A protein surface that mixes charged and greasy side chains poses a chemical problem: a binder must cover the nonpolar parts while finding partners for the polar groups it takes out of water. The target here, a ThiS family protein from unclassified Methanoregulaceae, offers such a surface along a helix and its neighbouring loops. The binder is a nanobody. Every structure and change in binding below is a computational prediction, not something observed.

The target sequence is: MKITVRMFGRFKQQFWDRKEVSVSEGATVMVALEEVISAFQEGRTTLFDDKGQVRNHIILMVNQKRISHAECGSVVLHDGDELAVLPPVAGG

The starting nanobody is: QVQLQESGGGLVQAGGSLRLTCALSERISSFKAVGWFRQPPGKEREFVASLLALTGYKHYTDSVKGRFTISRDNAENTLYLQMNSLKTEDTAVYYCAAAKKAPSLRAENYDYWGQGTQVTVSS

Predicted structure:
């Protein structure tokens, strides 16, 4: 199946704006992020800490709905889903 | 030929611990993920834990979270499952599995399997 990964803010310059990513049926958000880094290893330390967890300040959204970091290993993606990756936003 | 072999199963009392070992015939880095599944008596095979090879990300099913730890030794091509605070519900045949394609929590996305090792937890 294919999903769209969108990068926001400073991540657009470091990675890209959007890209289709091929993943297996039943793939989770974490699997999709690992496929991104598999194809673009320079971005690994931007997205992940030394333990392989998504860095705490990164905001993740699936179809414009925010998900928690605790859920990234269990939130299942479907064909055509959009995964947004946002850097921390100062202020509020 | 990819081969996986589990060991370390046995009989243990509730509250006890076991460490399962899986020897792989290839480096773990040649896979996208490695993991553990189990089949309780009279039930379907179910997901226990996985490790994504590139990032080292670990995922656990809810019923084992906090009690089980997946880990690896890349130099020895070995995957471990440390099982602490065992419960009778943990009784099952445990399988080591590996995937060369993008993995999921589904057994069908894992291409290579061991023969299984029996874990029996008595009260």
């Amino acid at each position: 199946m294919k999903i769209t990964v969108r990068m926001f803010g400073r991540f657009k310059q470091q990675f890209w704006d959007r890209k289709e990513v091929s993943v297996s049926e039943g793939a989770t958000v974490m699997v999709a992020l690992e496929e991104v880094i598999s194809a673009f290893q320079e971005g690994r330390t931007t997205l992940f800490d030394d333990k392989g967890q998504v860095r705490n300040h990164i905001i993740l959204m699936v179809n414009q709905k925010r998900i928690s970091h605790a859920e990234c290993g269990s939130v299942v993606l479907h064909d055509g889903d959009e995964l947004a990756v946002l850097p921390p936003v100062a202020g509020g | 030929q990819v081969q996986l072999q589990e060991s370390g199963g046995g009989l243990v009392q509730a509250g006890g611990s076991l460490r399962l070992t899986c020897a792989l015939s290839e480096r773990i880095s040649s896979f996208k993920a490695v993991g553990w599944f189990r089949q309780p008596p009279g039930k379907e095979r179910e997901f226990v834990a996985s490790l994504l090879a590139l990032t080292g990300y670990k995922h656990y099913t809810d019923s084992v979270k906090g009690r089980f730890t997946i880990s690896r030794d890349n130099a020895e091509n070995t995957l471990y499952l440390q099982m602490n605070s065992l419960k009778t519900e943990d009784t099952a045949v445990y399988y080591c599995a590996a995937a060369k394609k993008a993995p999921s929590l589904r057994a069908e996305n894992y291409d290579y399997w061991g023969q299984g090792t029996q874990v029996t937890v008595s009260s």

Numbering runs sequentially along each chain, not by an antibody scheme, and every substitution is in the binder. At the start, the binder's CDR2 loop lies over the target's Met30, Glu34 and Phe48, its CDR3 rests near the target's Ser24 to Val31, and Lys32 in CDR1 forms a salt bridge with the target's Glu35.

If the Ala53Asn/Thr55Ser variant were made, would it lose grip on the target? No, its grip is predicted to tighten greatly, and it becomes the running best. In CDR2, Ala53 only grazes the target's Glu34, whereas Asn53 hydrogen-bonds to it through the backbone. Ser55 keeps threonine's bonds to Glu34, and the backbones of Ser55 and Leu54 now also bond to the target's Arg44. The Lys32 salt bridge is lost. The loop probably seats better between these charged side chains, though neither substitution can take the credit alone.

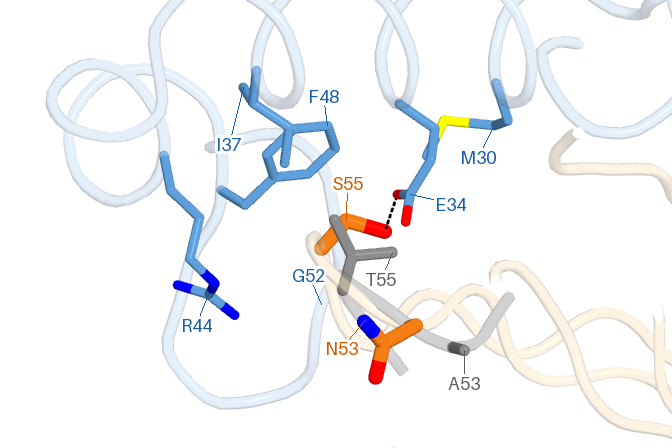
Thr55Ser and Ala53Asn near the target's Glu34, Arg44 and Phe48, with old side chains gray, new ones orange and target residues blue. These views use one predicted model apiece and draw its polar contacts as dashes; some don't hold up in repeat predictions, and the text doesn't count them.

Tighter or looser binding after Ser55Val/Arg106Phe? Much looser, the model predicts. Valine has no hydroxyl to offer the target's Glu34, and the backbone bond to Arg44 goes too. In CDR3, Phe106 still lies against the target's Gly26 but cannot replace arginine's hydrogen bond to the Glu25 backbone. Either polar loss could matter.

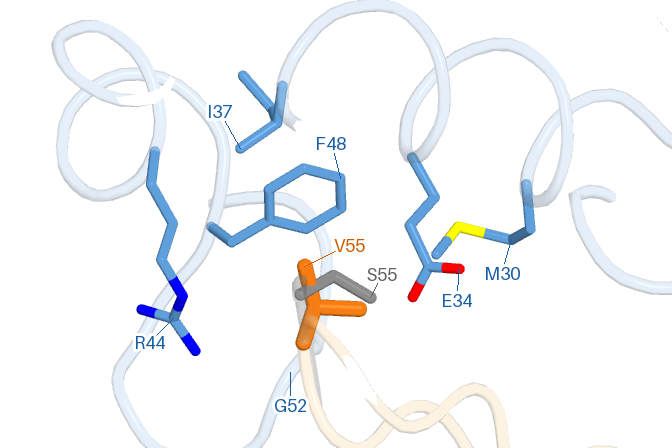
Ser55Val beside the target's Glu34, Arg44, Phe48 and Gly52.

Is predicted binding lower or higher after Gly56Tyr/Ser104Ile? Far lower. Gly56 in CDR2 skims the target's Lys51 and Gly52, and Ser104 in CDR3 skims its Val31. With both enlarged, the model finds no dependable placement for the binder, so crowding is only a guess.

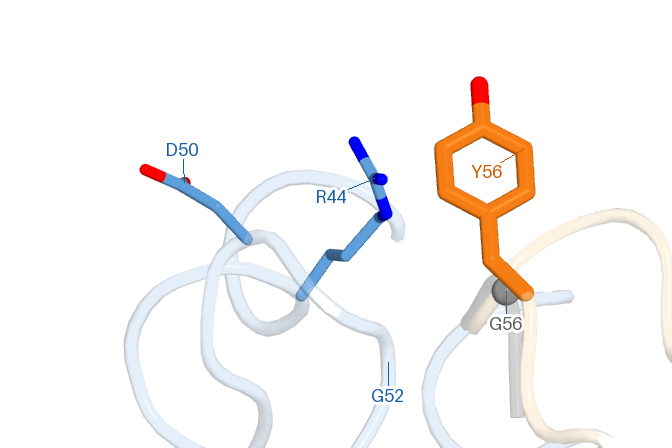
Gly56Tyr near the target's Arg44, Asp50 and Gly52.

With Ala33Ser, does the binder become less sticky toward the target? No, it is predicted to become stickier, and this is the new running best. Neither side chain at this CDR1 position steadily touches the target. Elsewhere, the binder's Leu52 gains contact with the target's Val31, His59 bonds to its Thr28, and the Pro103 backbone bonds to its Ser24. The effect seems indirect, perhaps through loop positioning.

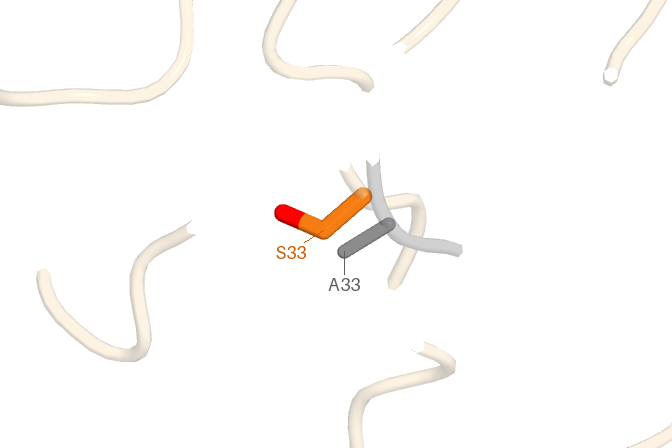
Ala33Ser, with no target residue close enough to draw.

Is the Leu52Asn/Asn109Phe variant worse at binding than the running best? Yes, far worse in the prediction, with no reliable bound arrangement. Leu52 in CDR2 covers the target's Met30, Val31 and Glu34, a largely greasy patch that polar asparagine would probably suit poorly. But Asn109 in CDR3, which brushes the target's Ser24 and Glu25, changes too, so the cause is uncertain.

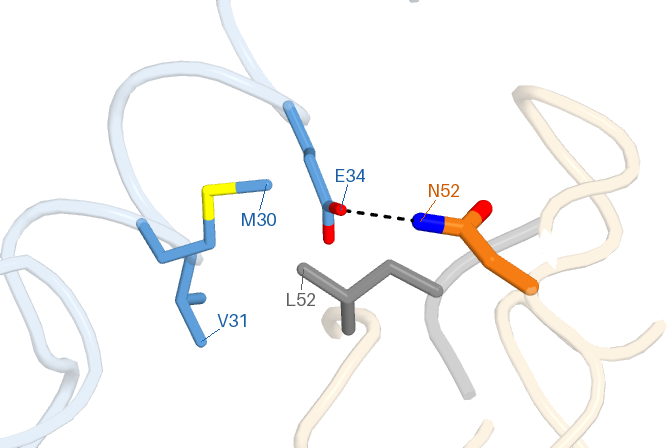
Leu52Asn by the target's Met30, Val31 and Glu34.

Does the Lys58Thr variant outperform the running best at binding? No, it is predicted to underperform. This CDR2 position has no lasting target contact before or after, but neighbouring His59 loses its bond to the target's Thr28. The contacts explain little beyond that.

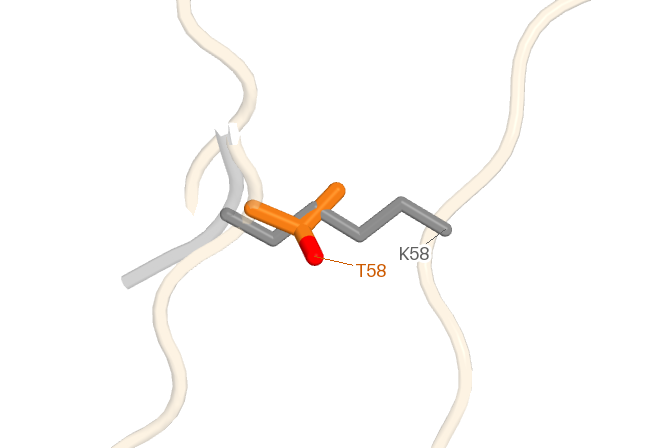
Lys58Thr, with no target residue within drawing range.

Would the Ser55Thr/Arg106Tyr variant lose grip on the target? Yes, its modelled grip loosens sharply. Thr55 keeps the bonds to the target's Glu34 and touches Met30 and Gly52, but loses the backbone bond to Arg44. Tyr106 rests against the target's Glu25 and Gly26 much as arginine does. Threonine's extra methyl may shift the loop, although the loss of arginine's charge could also count.

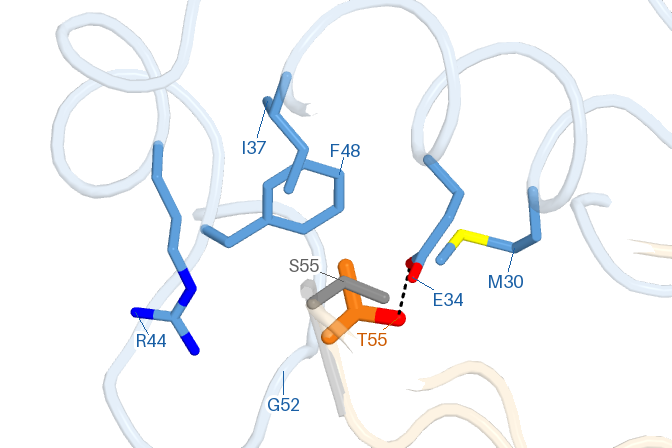
Ser55Thr among the target's Met30, Glu34, Arg44 and Phe48.

Tighter or looser binding after Tyr57Gln/His59Gln? Much looser, by prediction. In CDR2, Tyr57 spans the target's Met30, Gln53 and Gly73. Gln57 retains Met30 and bonds to the Gly52 backbone, but gives up the rest. Gln59 keeps histidine's bond to the target's Thr28 while trading Gly73 for Met30, and the binder's Ser55 lets go of Arg44. Flexible amides seem poor replacements for this pair of rings.

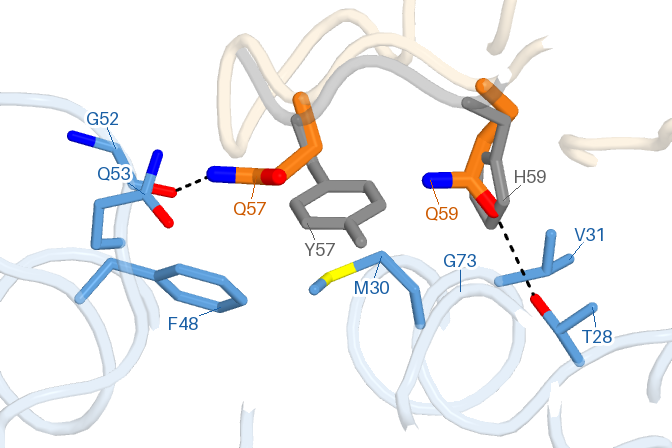
Tyr57Gln and His59Gln near the target's Thr28, Met30, Gln53 and Gly73.

Is computed binding lower or higher after Val34Met/Pro103Val? Higher, and the pair is carried into the running best. The binder's position 34, in CDR1, makes no steady target contact either way. In CDR3, Pro103 bonds to the target's Ser24 and leans on Val31, Glu34 and Glu35, whereas Val103 only brushes Ser24 and Val31. Meanwhile the Lys32 salt bridge returns, Leu54 reaches the target's Gln41, and His59 switches its bond from Thr28 to the Gly73 backbone. The gain may come from this wider resettling, and cannot be assigned to either substitution.

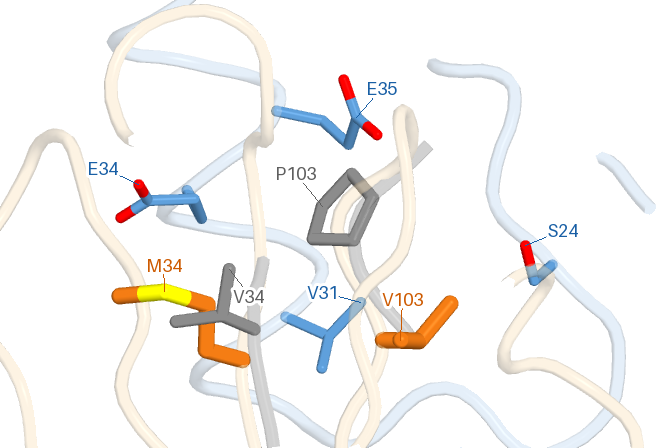
Pro103Val and Val34Met, with the target's Ser24, Val31, Glu34 and Glu35.

With Leu52Ala/Tyr57Phe, does the binder become less sticky? Yes, far less in the model, which cannot place it with confidence. Both original side chains lie against the target's Met30. Alanine removes most of leucine's bulk and phenylalanine removes tyrosine's hydroxyl. A gap over the greasy patch is plausible, but the two effects are not separated.

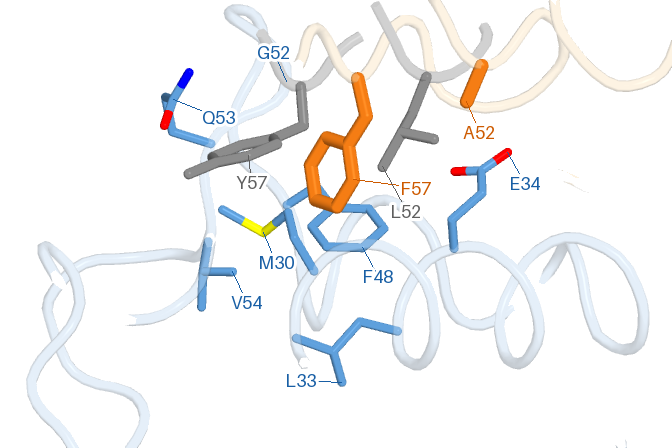
Tyr57Phe and Leu52Ala around the target's Met30, Glu34 and Gln53.

Is the Asn109Asp variant worse at binding than the running best? Yes, it is predicted to be worse. Asn109 by now hydrogen-bonds to the backbone of the target's Glu25, while Asp109 merely grazes Ser24. Aspartate lacks the amide's hydrogen donor and brings negative charge near a glutamate, which likely outweighs the contacts that the binder's Val103 and His59 pick up.

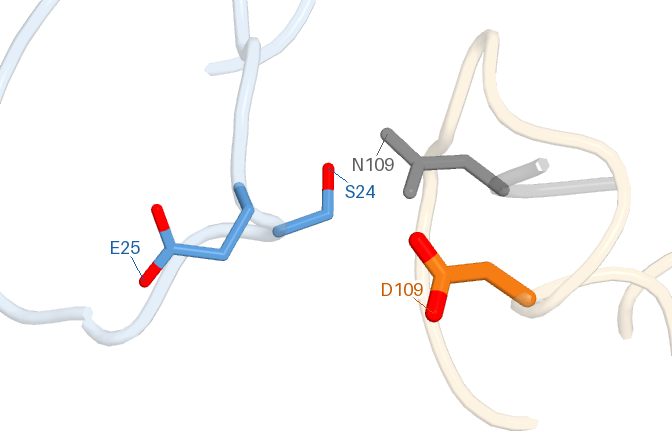
Asn109Asp next to the target's Ser24 and Glu25.

Does the Leu52His/Arg106Ile variant outperform the running best? No, its predicted binding falls far short, and no trustworthy complex emerges. Histidine puts a polar ring where leucine covers the target's Met30 and Val31, and isoleucine replaces the arginine lying on its Gly26. This fits a preference for leucine at 52, without isolating it.

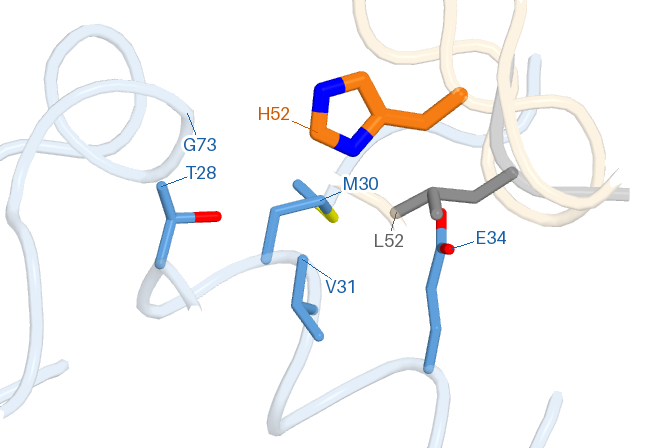
Leu52His near the target's Thr28, Met30, Val31 and Glu34.

Would the Ser55Gln/Ala102Asn variant lose grip on the target? Yes, a large loosening is predicted. Gln55 reaches the target's Arg44 with its side chain, but forfeits serine's side-chain bond to Glu34 and backbone bond to Arg44. In CDR3, Ala102 nestles against the target's Val31, Glu34 and Glu35, while Asn102 leaves Val31 and bonds to Glu35 and Ser38. The Lys32 salt bridge and backbone bonds from Asn53 and Leu54 also break. Longer side chains appear to make new bonds at the expense of the existing network.

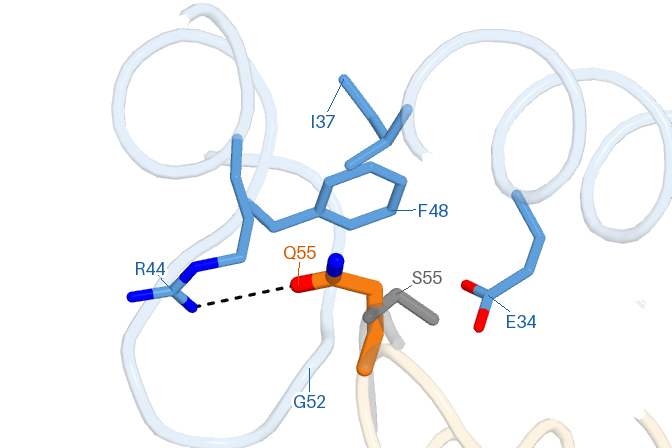
Ser55Gln beside the target's Glu34, Arg44 and Phe48.

Tighter or looser binding after Gly56Phe/Tyr57Trp? Far looser, as computed. Phe56 meets the target's Arg44, which glycine does not, and Trp57 keeps Met30, Gly52 and Gly73 but misses Gln53. The binder's Ser55 loses its bond to Arg44, and Leu52 slips off Val31. The added bulk probably displaces CDR2.

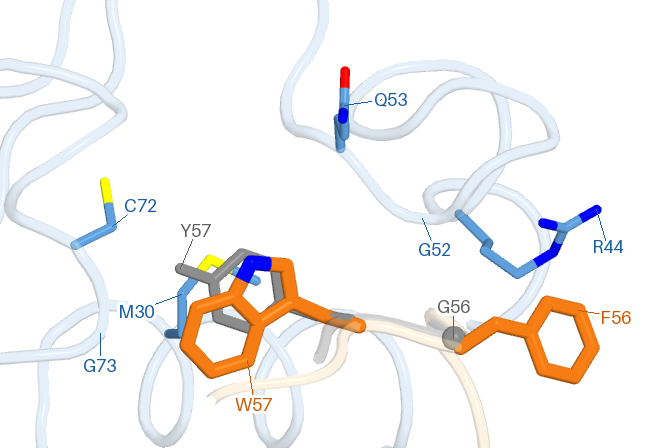
Tyr57Trp and Gly56Phe near the target's Met30, Arg44, Gln53 and Gly73.

Is predicted binding lower or higher after Tyr57Gln alone? Much lower. Glutamine stays against the target's Met30 and Gly52 and bonds to the Gly52 backbone, but no longer covers Gln53 or Gly73. With nothing else substituted, this suggests that a new hydrogen bond cannot make up for the ring's broad contact.

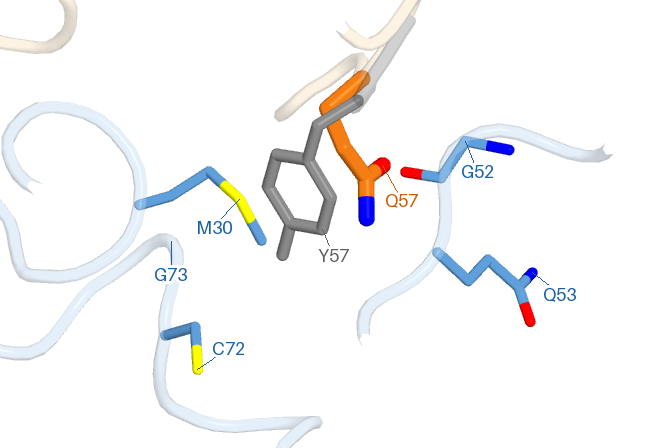
Tyr57Gln with the target's Met30, Gly52, Gln53 and Gly73.

With Tyr57Arg, does the binder become less sticky? Yes, it is expected to be far less sticky, and its position on the target becomes uncertain. Arginine has ample length, but a flexible, charged chain is probably a poor match for the surface between the target's Met30 and Gly73.

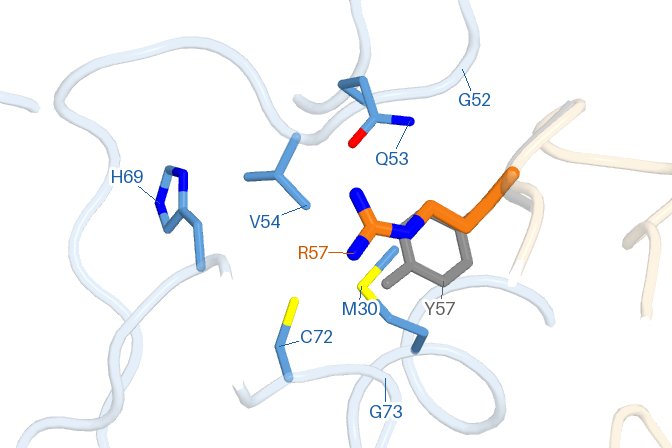
Tyr57Arg laid onto the earlier design's pose, near the target's Met30, Gln53, His69 and Gly73.

Is the Ser55Thr/Ser104Thr variant worse at binding than the running best? Yes, far worse in the model. Thr104 touches the target's Thr28 and Val31 more fully than serine does, but Thr55 again keeps its Glu34 bonds while losing the one to Arg44. That loss recurs with different partner substitutions, which casts suspicion on position 55.

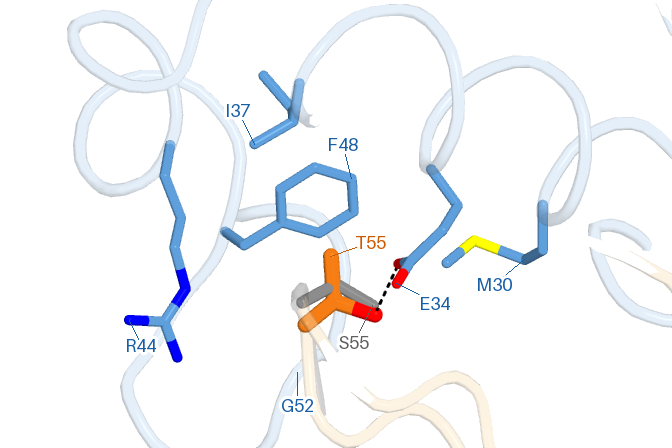
Ser55Thr by the target's Glu34, Ile37, Arg44 and Phe48.

Does the Leu54Phe/Tyr57Leu variant outperform the running best? No, it is predicted to underperform by a wide margin. Phe54 still lies along the target's Ile37 and Gln41, but loses leucine's backbone bonds to Glu34 and Arg44. Leu57 retains only the target's Met30, so greasiness alone seems unable to replace tyrosine's reach.

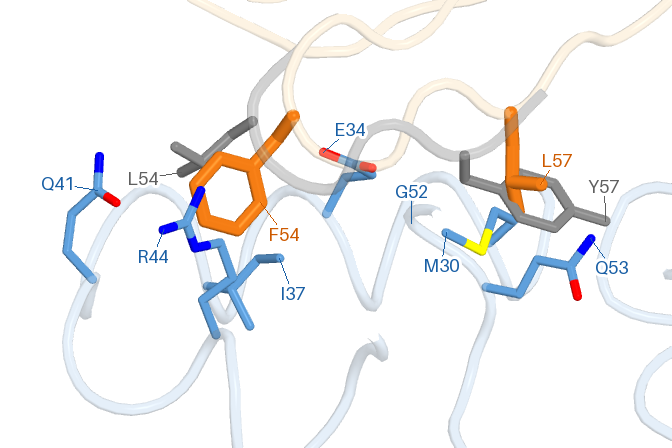
Leu54Phe and Tyr57Leu with the target's Met30, Glu34, Ile37, Arg44 and Gln53.

The best design overall carries Ala33Ser/Val34Met/Ala53Asn/Thr55Ser/Pro103Val. It is predicted to bind far better than the start, with a confidently modelled interface.

Its sequence is: QVQLQESGGGLVQAGGSLRLTCALSERISSFKSMGWFRQPPGKEREFVASLLNLSGYKHYTDSVKGRFTISRDNAENTLYLQMNSLKTEDTAVYYCAAAKKAVSLRAENYDYWGQGTQVTVSS

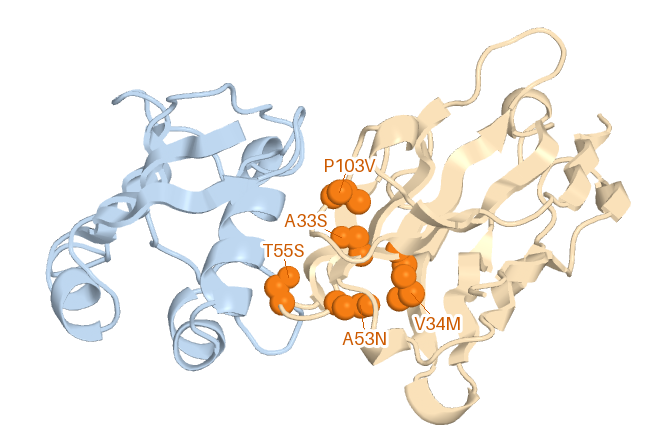
The final complex, with the target pale blue, the binder pale orange and side chains that differ from the start as orange spheres.

Against this target, the predictions favor an interface carried by CDR2. The backbone of binder residues 53 to 55 bonds to the target's Glu34, with 54 and 55 also holding Arg44, and a small serine at 55 adds its hydroxyl. Leucine at 52 covers the target's Met30 and Val31, leucine at 54 lies along its helix, and tyrosine at 57 stretches from Met30 to Gly73. Tyrosine is the best-supported choice, since it is the only one of these tested by single substitutions. Around this core, the predictions favor Lys32 paired with the target's Glu35, a neutral amide at 109, and Ser33 and Lys58 despite their lack of direct contact.

They disfavor flexible polar chains at 57 and negative charge at 109. On the weaker evidence of paired substitutions, they also disfavor smaller or polar residues at 52, anything larger than serine at 55, rings at 54 or 56, and replacing Arg106. Above all, they favor keeping CDR2 seated on the target's Glu34, Arg44 and Met30 over adding contacts that disturb it.